# Nanobody design against an Hpt domain protein from Planctomycetota

Target Hpt domain protein: MNSAVAAKRVLVSQLLAEDADMRDIVEEFVAGLDARVAELRAAYDRLDWDNLAMFAHRLKGAGGSYGYPDIGRIGAALEADFRVRRGDNFGAAIAELDELVRAARAGLSVR

Starting nanobody, numbered sequentially along the chain: DVQLQASGGGSVQAGGSLRLSCVASQNVFEDFLTGWYRQVPGSQRERVALIFEKHISVAGSVEGRFTISRDNAKNSIYLQMNNLKPEDSAVYYCRARGIVTYWGQGTQVTVSS

Structure prediction before any mutation:
Amino acid sequence: MNSAVAAKRVLVSQLLAEDADMRDIVEEFVAGLDARVAELRAAYDRLDWDNLAMFAHRLKGAGGSYGYPDIGRIGAALEADFRVRRGDNFGAAIAELDELVRAARAGLSVR
Amino acid sequence: DVQLQASGGGSVQAGGSLRLSCVASQNVFEDFLTGWYRQVPGSQRERVALIFEKHISVAGSVEGRFTISRDNAKNSIYLQMNNLKPEDSAVYYCRARGIVTYWGQGTQVTVSS
């Protein structure tokens, strides 16, 4: 995986920046991102295009909703591919998503 | 593109009730952070109530008086507003937050004392 760990990327939620009262739900979303990545991987191993499209759609919505548009954009790109049964970019997309998950966690430590 | 259509506003005396509706052109309310904002002229839009997944968040100024709900079969969210006060007078907007934010056109609520 080509990681941007050397860049020490930090992503601060736009929703949290907009409204500090949303911190608990943003933290819950970020804590759940590993599980969302795992469900995409498992569905991809089965070539389950319908669940892949649904999971990607939900990631698109949740990423944007919780203030992580870059995560949402990966979900959107994956959804578009999965709806036409394409998966050529899955590996690269998951590698980038893993990086963004780490960056989102780092962003929660920034007040 | 997602289109949101808000309705149900109107004039009511203090103590009264109104129910706002927001219908989406696509099923966005199940998977997106959605809800209601309001704006008085000259002020920023303020959060009223949000719903997403199992979370409901209601602004303190309307807690106990306003209830948000969702009907995914009708691609709709609702705001039940009870015990209305003059300070609740505003244009109410529904919103769906995703990568891009979509706003409804707004519906005027006017509460007279």
């Amino acid at each position: 995986m080509n990681s941007a760990v050397a860049a020490k990327r930090v992503l601060v939620s736009q929703l949290l920046a907009e409204d500090a009262d949303m911190r608990d739900i943003v933290e819950e979303f970020v804590a759940g991102l590993d599980a969302r990545v795992a469900e995409l991987r498992a569905a991809y191993d089965r070539l389950d295009w319908d669940n892949l499209a649904m999971f990607a759609h939900r990631l698109k919505g949740a990423g944007g909703s919780y203030g992580y548009p870059d995560i949402g954009r990966i979900g959107a790109a994956l959804e578009a591919d999965f709806r036409v049964r394409r998966g050529d970019n899955f590996g690269a997309a998951i590698a980038e998503l893993d990086e963004l998950v780490r960056a989102a966690r780092a962003g929660l430590s920034v007040r | 593109d997602v289109q949101l259509q808000a309705s149900g506003g109107g004039s009511v005396q203090a103590g009264g009730s109104l129910r706002l509706s927001c219908v989406a052109s696509q099923n966005v309310f199940e998977d997106f952070l959605t809800g209601w904002y309001r704006q008085v002229p000259g002020s920023q839009r303020e959060r009223v109530a949000l719903i997403f997944e199992k979370h409901i968040s209601v602004a303190g100024s309307v807690e106990g008086r306003f209830t948000i709900s969702r009907d995914n079969a009708k691609n709709s969210i609702y705001l039940q507003m009870n015990n209305l006060k003059p300070e609740d007078s505003a244009v109410y907007y529904c919103r769906a937050r995703g990568i891009v934010t979509y706003w409804g056109q707004g519906t005027q609520v006017t509460v007279s004392s």

All structures and effects on binding described here come from computation, and none has been measured.

## Step 1: R97->V

In the nanobody's CDR3, R97 forms a salt bridge with target E18, rests against target L15 and S65, and hydrogen-bonds to S65 through its backbone. With R97->V, predicted affinity decreases. The variant cannot be placed reliably, so its contacts are unknown, although valine certainly lacks the charge to pair with E18. The starting design remains the running best.

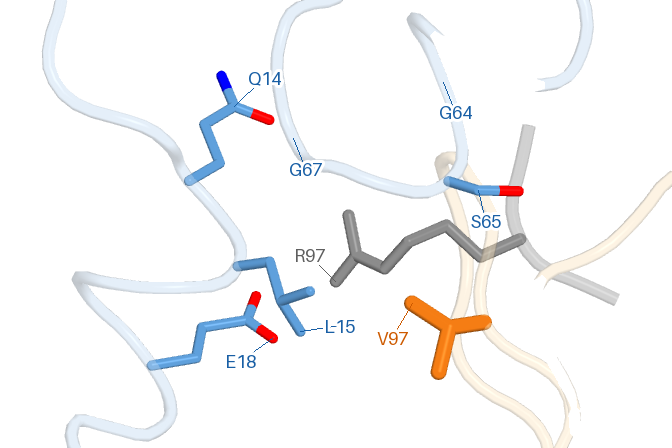
R97->V beside target L15, E18 and S65, with the old side chain gray, the new one orange and target residues blue. Throughout, dashed lines are the polar contacts of just the one model drawn; a bond that most other predictions lack is treated as absent in the text.

## Step 2: R97->T

R97->T puts a small polar residue in place of the arginine that reaches target E18. This variant is predicted to bind worse and is dropped. T97 keeps the backbone bond to target S65, and binder L33 now meets target L15, but the salt bridge and arginine's packing are gone. Length and charge probably both matter here.

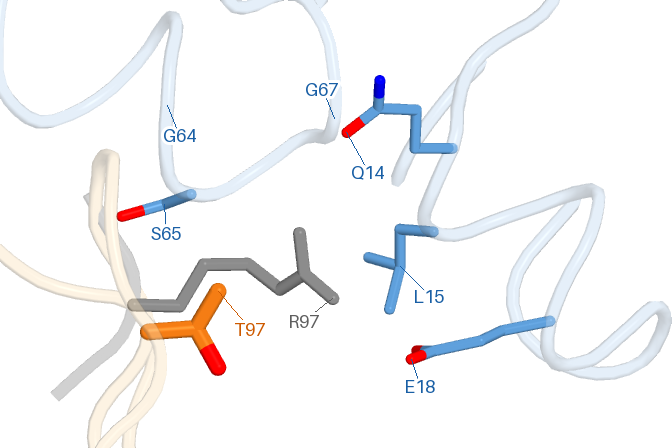
R97->T shown with target L15, E18 and S65.

## Step 3: F52->Q

CDR2 residue F52 lies against target A62, S65 and Y66. F52->Q is favored by the calculation and becomes the running best.

Q52 both touches and hydrogen-bonds to Y66, and the nanobody shifts. Its Y37 reaches target M22, while framework R47 trades salt bridges with target D19 and D21 for one with D24 and a bond to the D21 backbone. Binder L33 stops packing against S65. The gain may owe as much to shedding a bulky ring as to the new hydrogen bond.

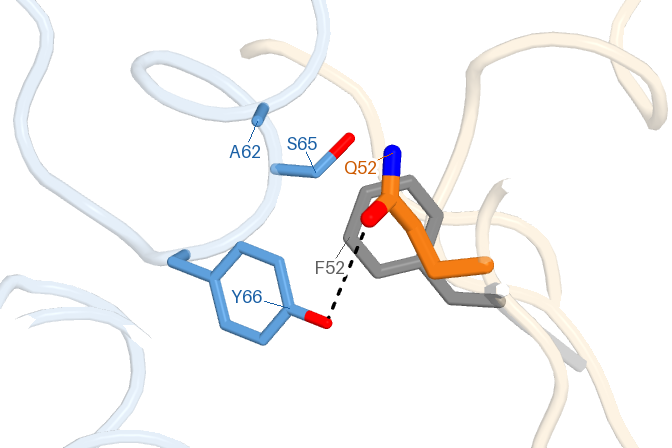
F52->Q next to target A62, S65 and Y66.

## Step 4: Q52->I + R97->V + I99->D

Before these substitutions, Q52 bonds to target Y66, R97 engages target L15, E18, G64 and S65, and CDR3 residue I99 only grazes target G64. Predicted affinity is about the same afterward, so the running best stands.

In a shifted pose, I52 contacts target I25 and Y66, V97 retains only its backbone bond to S65, and D99 finds no lasting partner. Binder D31 also loses its bond to target H57. Gains and losses may be cancelling.

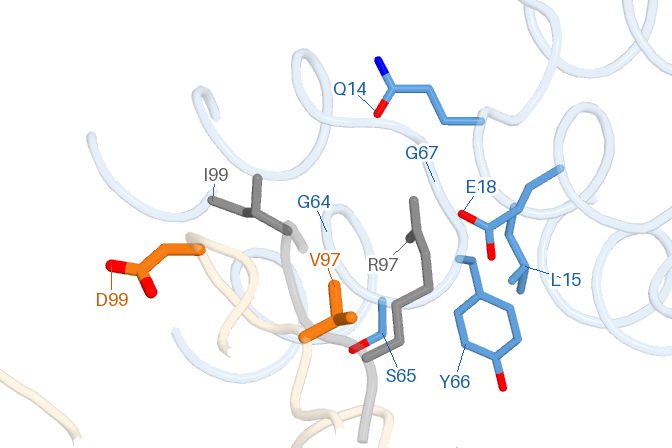
R97->V + I99->D near target E18, G64 and S65.

## Step 5: R97->V

R97->V is now made alone in the Q52 design, where the arginine pairs with target E18, touches L15 and bonds to the G64 and S65 backbone. It is predicted to destabilize the complex and is not kept. Only the bond from V97's own backbone to S65 survives at this position. The result suggests that the other substitutions in step 4 together offset a real cost.

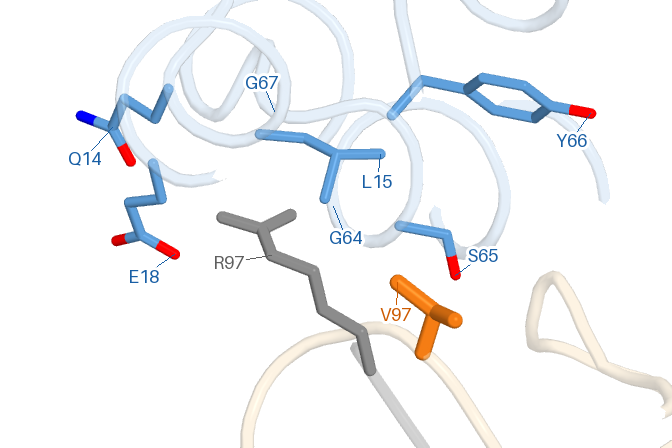
R97->V with target L15, E18, G64 and S65.

## Step 6: Q52->I + H55->K + S57->A

All these positions lie in CDR2: Q52 bonds to target Y66, while H55 and S57 only brush target E28 and I25, respectively. Predicted affinity increases sharply, making this the running best.

The pose moves again. I52 sits against target S65 and Y66, K55 lies along I25 and forms a salt bridge with E28, and A57 meets M22. Binder L33 gains target L15 and S65, and Y37 bonds to target E18, though R47 loses its links to D21 and D24. Better coverage of the target's nonpolar side chains is a plausible cause, but no single substitution can take the credit.

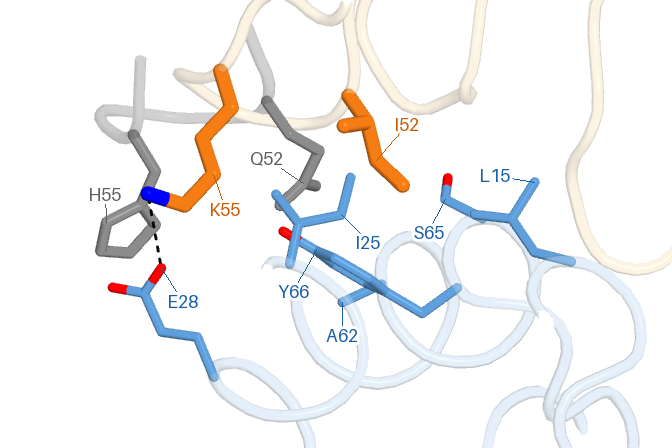
Q52->I + H55->K among target I25, E28, S65 and Y66.

## Step 7: I52->L

I52->L swaps the residue resting on target S65 and Y66 for its isomer. Predicted affinity is far lower, and isoleucine stays.

L52 touches the same residues. Binder E53 stops packing against Y66, and D31 gains a backbone bond to S65, changes that hardly explain so large a drop. Shape may be responsible, since isoleucine branches at the beta carbon and leucine one carbon farther out.

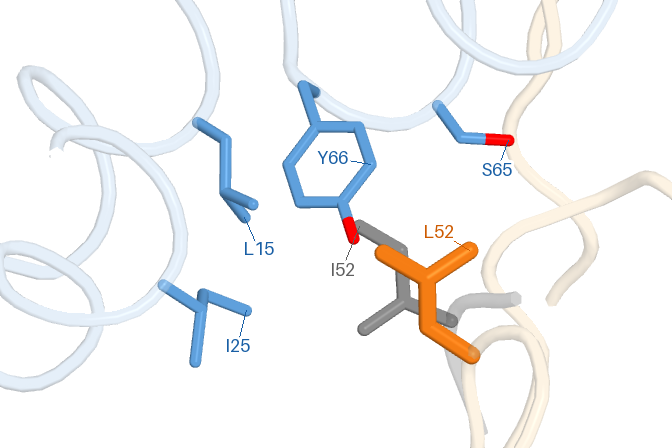
I52->L beside target I25, S65 and Y66.

## Step 8: L33->N + I52->N + G98->A

CDR1 residue L33 contacts target L15 and S65, I52 contacts S65 and Y66, and G98 in CDR3 skims G64 and S65. The combination is strongly disfavored by the calculation and is discarded. No dependable pose emerges. Polar amides may suit these packing sites poorly, or the added methyl at 98 may crowd the target helix; the effects cannot be separated.

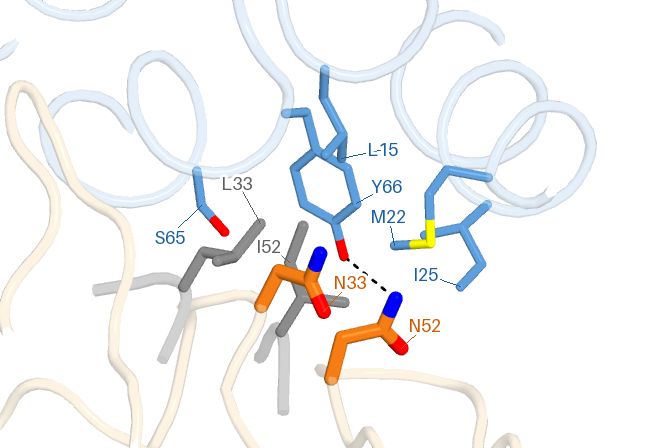
L33->N + I52->N with target L15, S65 and Y66.

## Step 9: F32->S + I52->W + E53->S

F32 in CDR1 has only slight contact with target S65, and I52 lies on S65 and Y66. In CDR2, E53 forms a salt bridge with target R36 and both touches and bonds to Y66. The variant is predicted to bind much worse, leaving the running best unchanged. Its placement is too uncertain to read contacts from. Tryptophan's bulk and the lost charge at 53 are both possible causes.

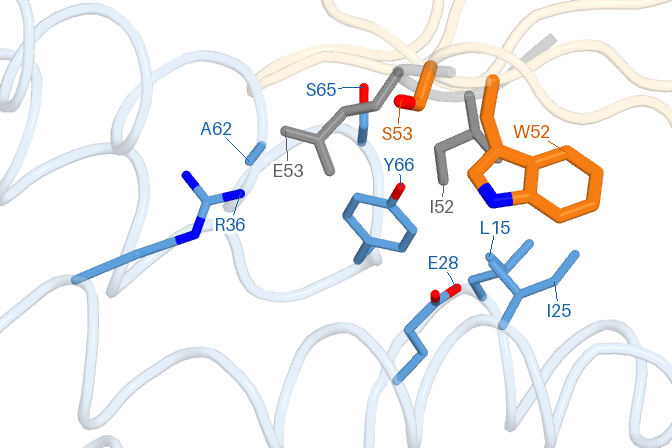
I52->W + E53->S near target R36, S65 and Y66.

## Step 10: K55->H

K55->H restores the original residue where lysine lies along target I25 and pairs with E28. Predicted affinity hardly changes, and lysine is retained. H55 also contacts I25 and offers E28 a hydrogen bond, so a full positive charge seems unnecessary. This points to I52, A57 or both as the main source of the gain in step 6.

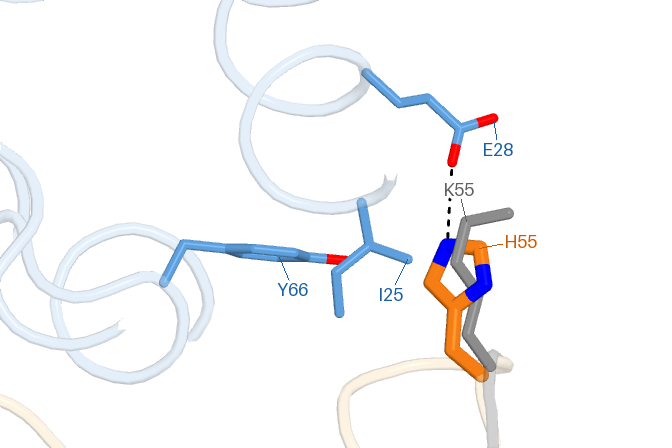
K55->H between target I25 and E28.

## Step 11: R97->P + G98->L + I99->L

In this stretch of CDR3, R97 engages target E18, G64 and S65, G98 passes lightly over G64 and S65, and I99 lies on G72 and R73. Predicted affinity decreases steeply, and the substitutions are set aside.

P97 and L98 make only glancing contact, while L99 meets target K60 and G72. Binder E30 replaces D31 in bonding to target H57, and I52 loses S65. Proline has neither arginine's charge nor a backbone NH, which probably contributes, and losing glycine may also constrain the loop.

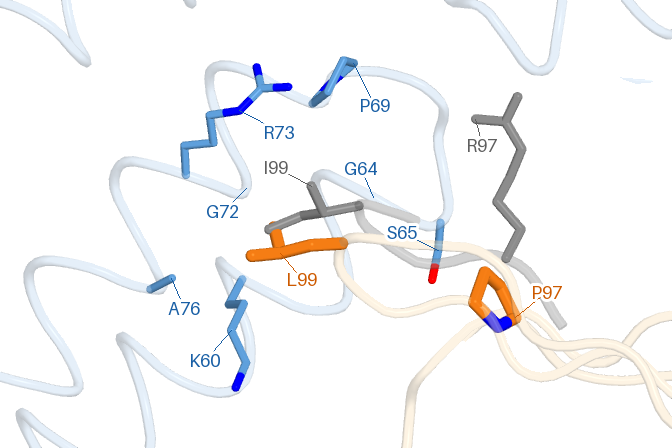
R97->P + I99->L with target K60, G64, S65, G72 and R73.

## Step 12: L50->V

L50, in CDR2, sits at the margin of contact with target M22. Predicted affinity is higher with L50->V, which joins the running best.

V50 is just as marginal a contact. Elsewhere, binder D31 gains a backbone bond to target S65 and Y37 loses its bond to target E18. The same D31 bond appeared in step 7, so the contacts give no clear explanation. The smaller side chain may let its neighbors settle better.

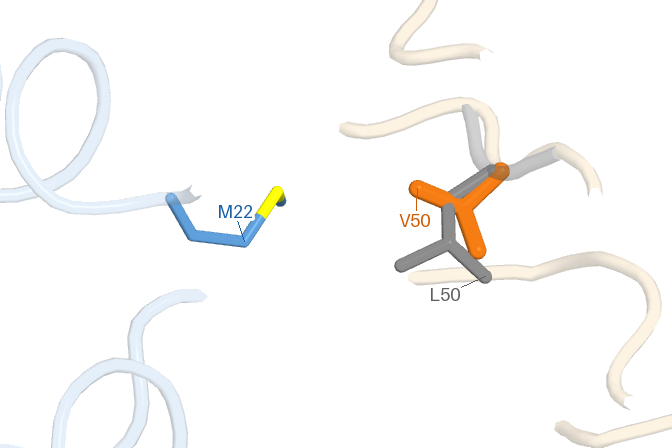
L50->V next to target M22.

## Step 13: I52->V

I52 now touches target I25, S65 and Y66, and I52->V shortens it by one carbon. The calculation rates the two about equally, so I52 is kept. V52 holds I25 and Y66 while giving up S65. Set beside the leucine result, this suggests that beta branching matters more than the extra carbon.

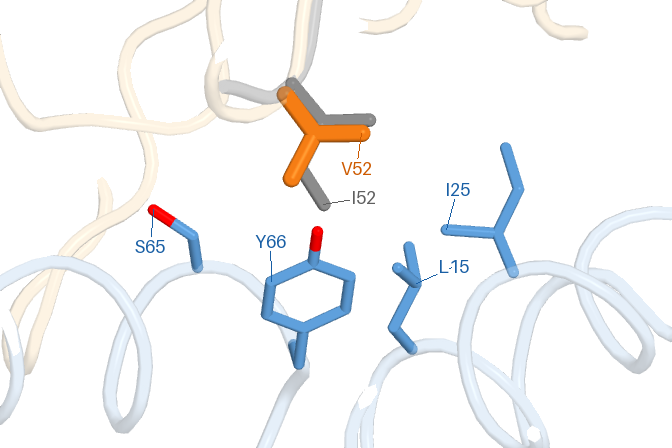
I52->V beside target I25, S65 and Y66.

## Step 14: I52->M

I52->M places a longer, unbranched chain at the same site against target I25, S65 and Y66. It is predicted to destabilize the complex and is not adopted. M52 reaches target A62 and keeps S65 and Y66, but leaves I25. Binder E53 and R97 also lose packing against target Y66 and G64, respectively. Hydrophobicity alone appears insufficient here.

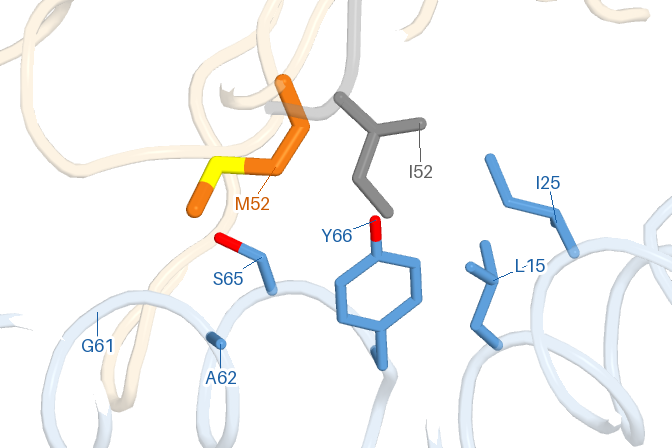
I52->M among target I25, A62, S65 and Y66.

## Step 15: K55->L + R97->H + G98->T

K55 contacts target I25 and E28, R97 engages target Q14, E18, G64 and S65, and G98 grazes the last two. Together these substitutions are disfavored by the calculation, and none is carried forward.

L55 keeps I25, H97 bonds to G64 and S65, and T98 bonds to the backbone of target K60 and G61. The salt bridges from these positions to E18 and E28 disappear, however, and the new hydrogen bonds apparently do not compensate.

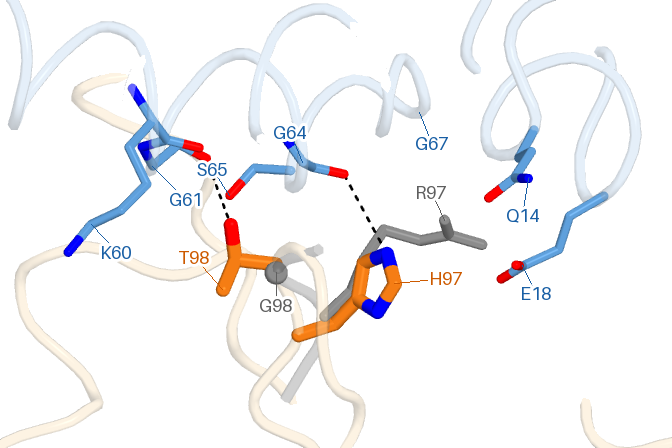
R97->H + G98->T with target E18, K60, G61, G64 and S65.

## Step 16: E53->T

E53 pairs with target R36 and lies against Y66, to which it also hydrogen-bonds. With E53->T, predicted affinity is lower, so glutamate stays. T53 preserves the hydrogen bond but loses the salt bridge and the packing, probably because it is short and neutral.

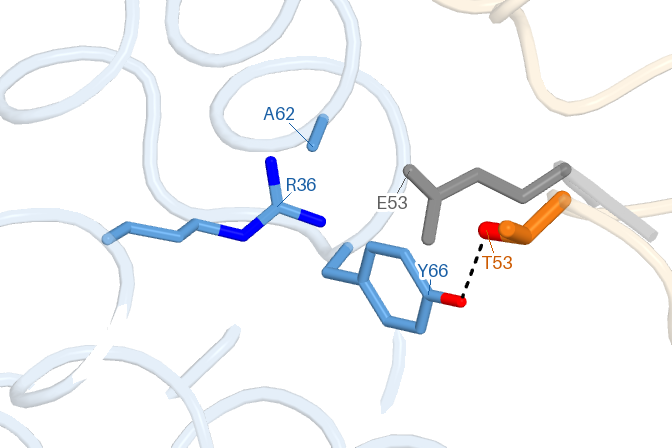
E53->T near target R36 and Y66.

## The resulting design

The best design overall is that of step 12, carrying L50->V + F52->I + H55->K + S57->A. It has a confidently modelled interface and is predicted to bind much better than the starting nanobody.

Final sequence: DVQLQASGGGSVQAGGSLRLSCVASQNVFEDFLTGWYRQVPGSQRERVAVIIEKKIAVAGSVEGRFTISRDNAKNSIYLQMNNLKPEDSAVYYCRARGIVTYWGQGTQVTVSS

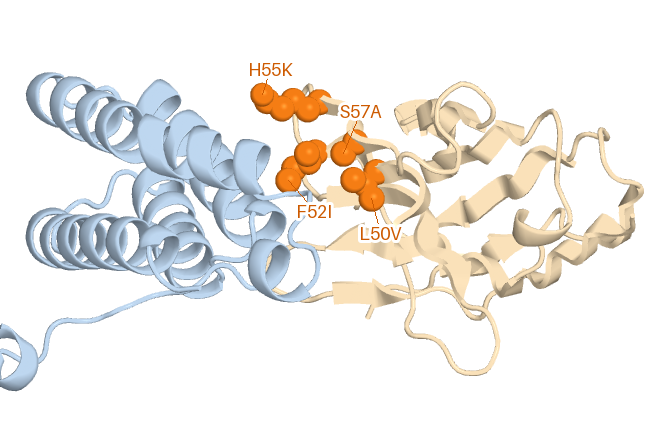
The whole final complex, with the target pale blue, the binder pale orange and side chains that differ from the start as orange spheres.

## What the target wants from a binder

The predictions favor a compact, beta-branched hydrophobic residue, isoleucine or valine, at binder position 52, facing target I25 and Y66. Nearby, they favor valine over leucine at 50, and the best design has A57 against target M22, although that substitution is never tested alone.

Around this patch, the predictions favor long charged side chains: R97 for target E18 and E53 for target R36. Position 55 accepts lysine or histidine, each able to touch I25 while bonding to E28.

Other modelled contacts are less well tested. Binder L33 covers target L15 and S65, D31 bonds to H57, R47 pairs with D19, R95 pairs with E18, and I99 rests on G72 and R73.

The calculation disfavors leucine or methionine at 52, valine or threonine at 97, and threonine at 53. Asparagine or tryptophan at 52, proline at 97 and replacements for G98 also warrant caution, though they fare poorly only in combinations that leave the cause uncertain.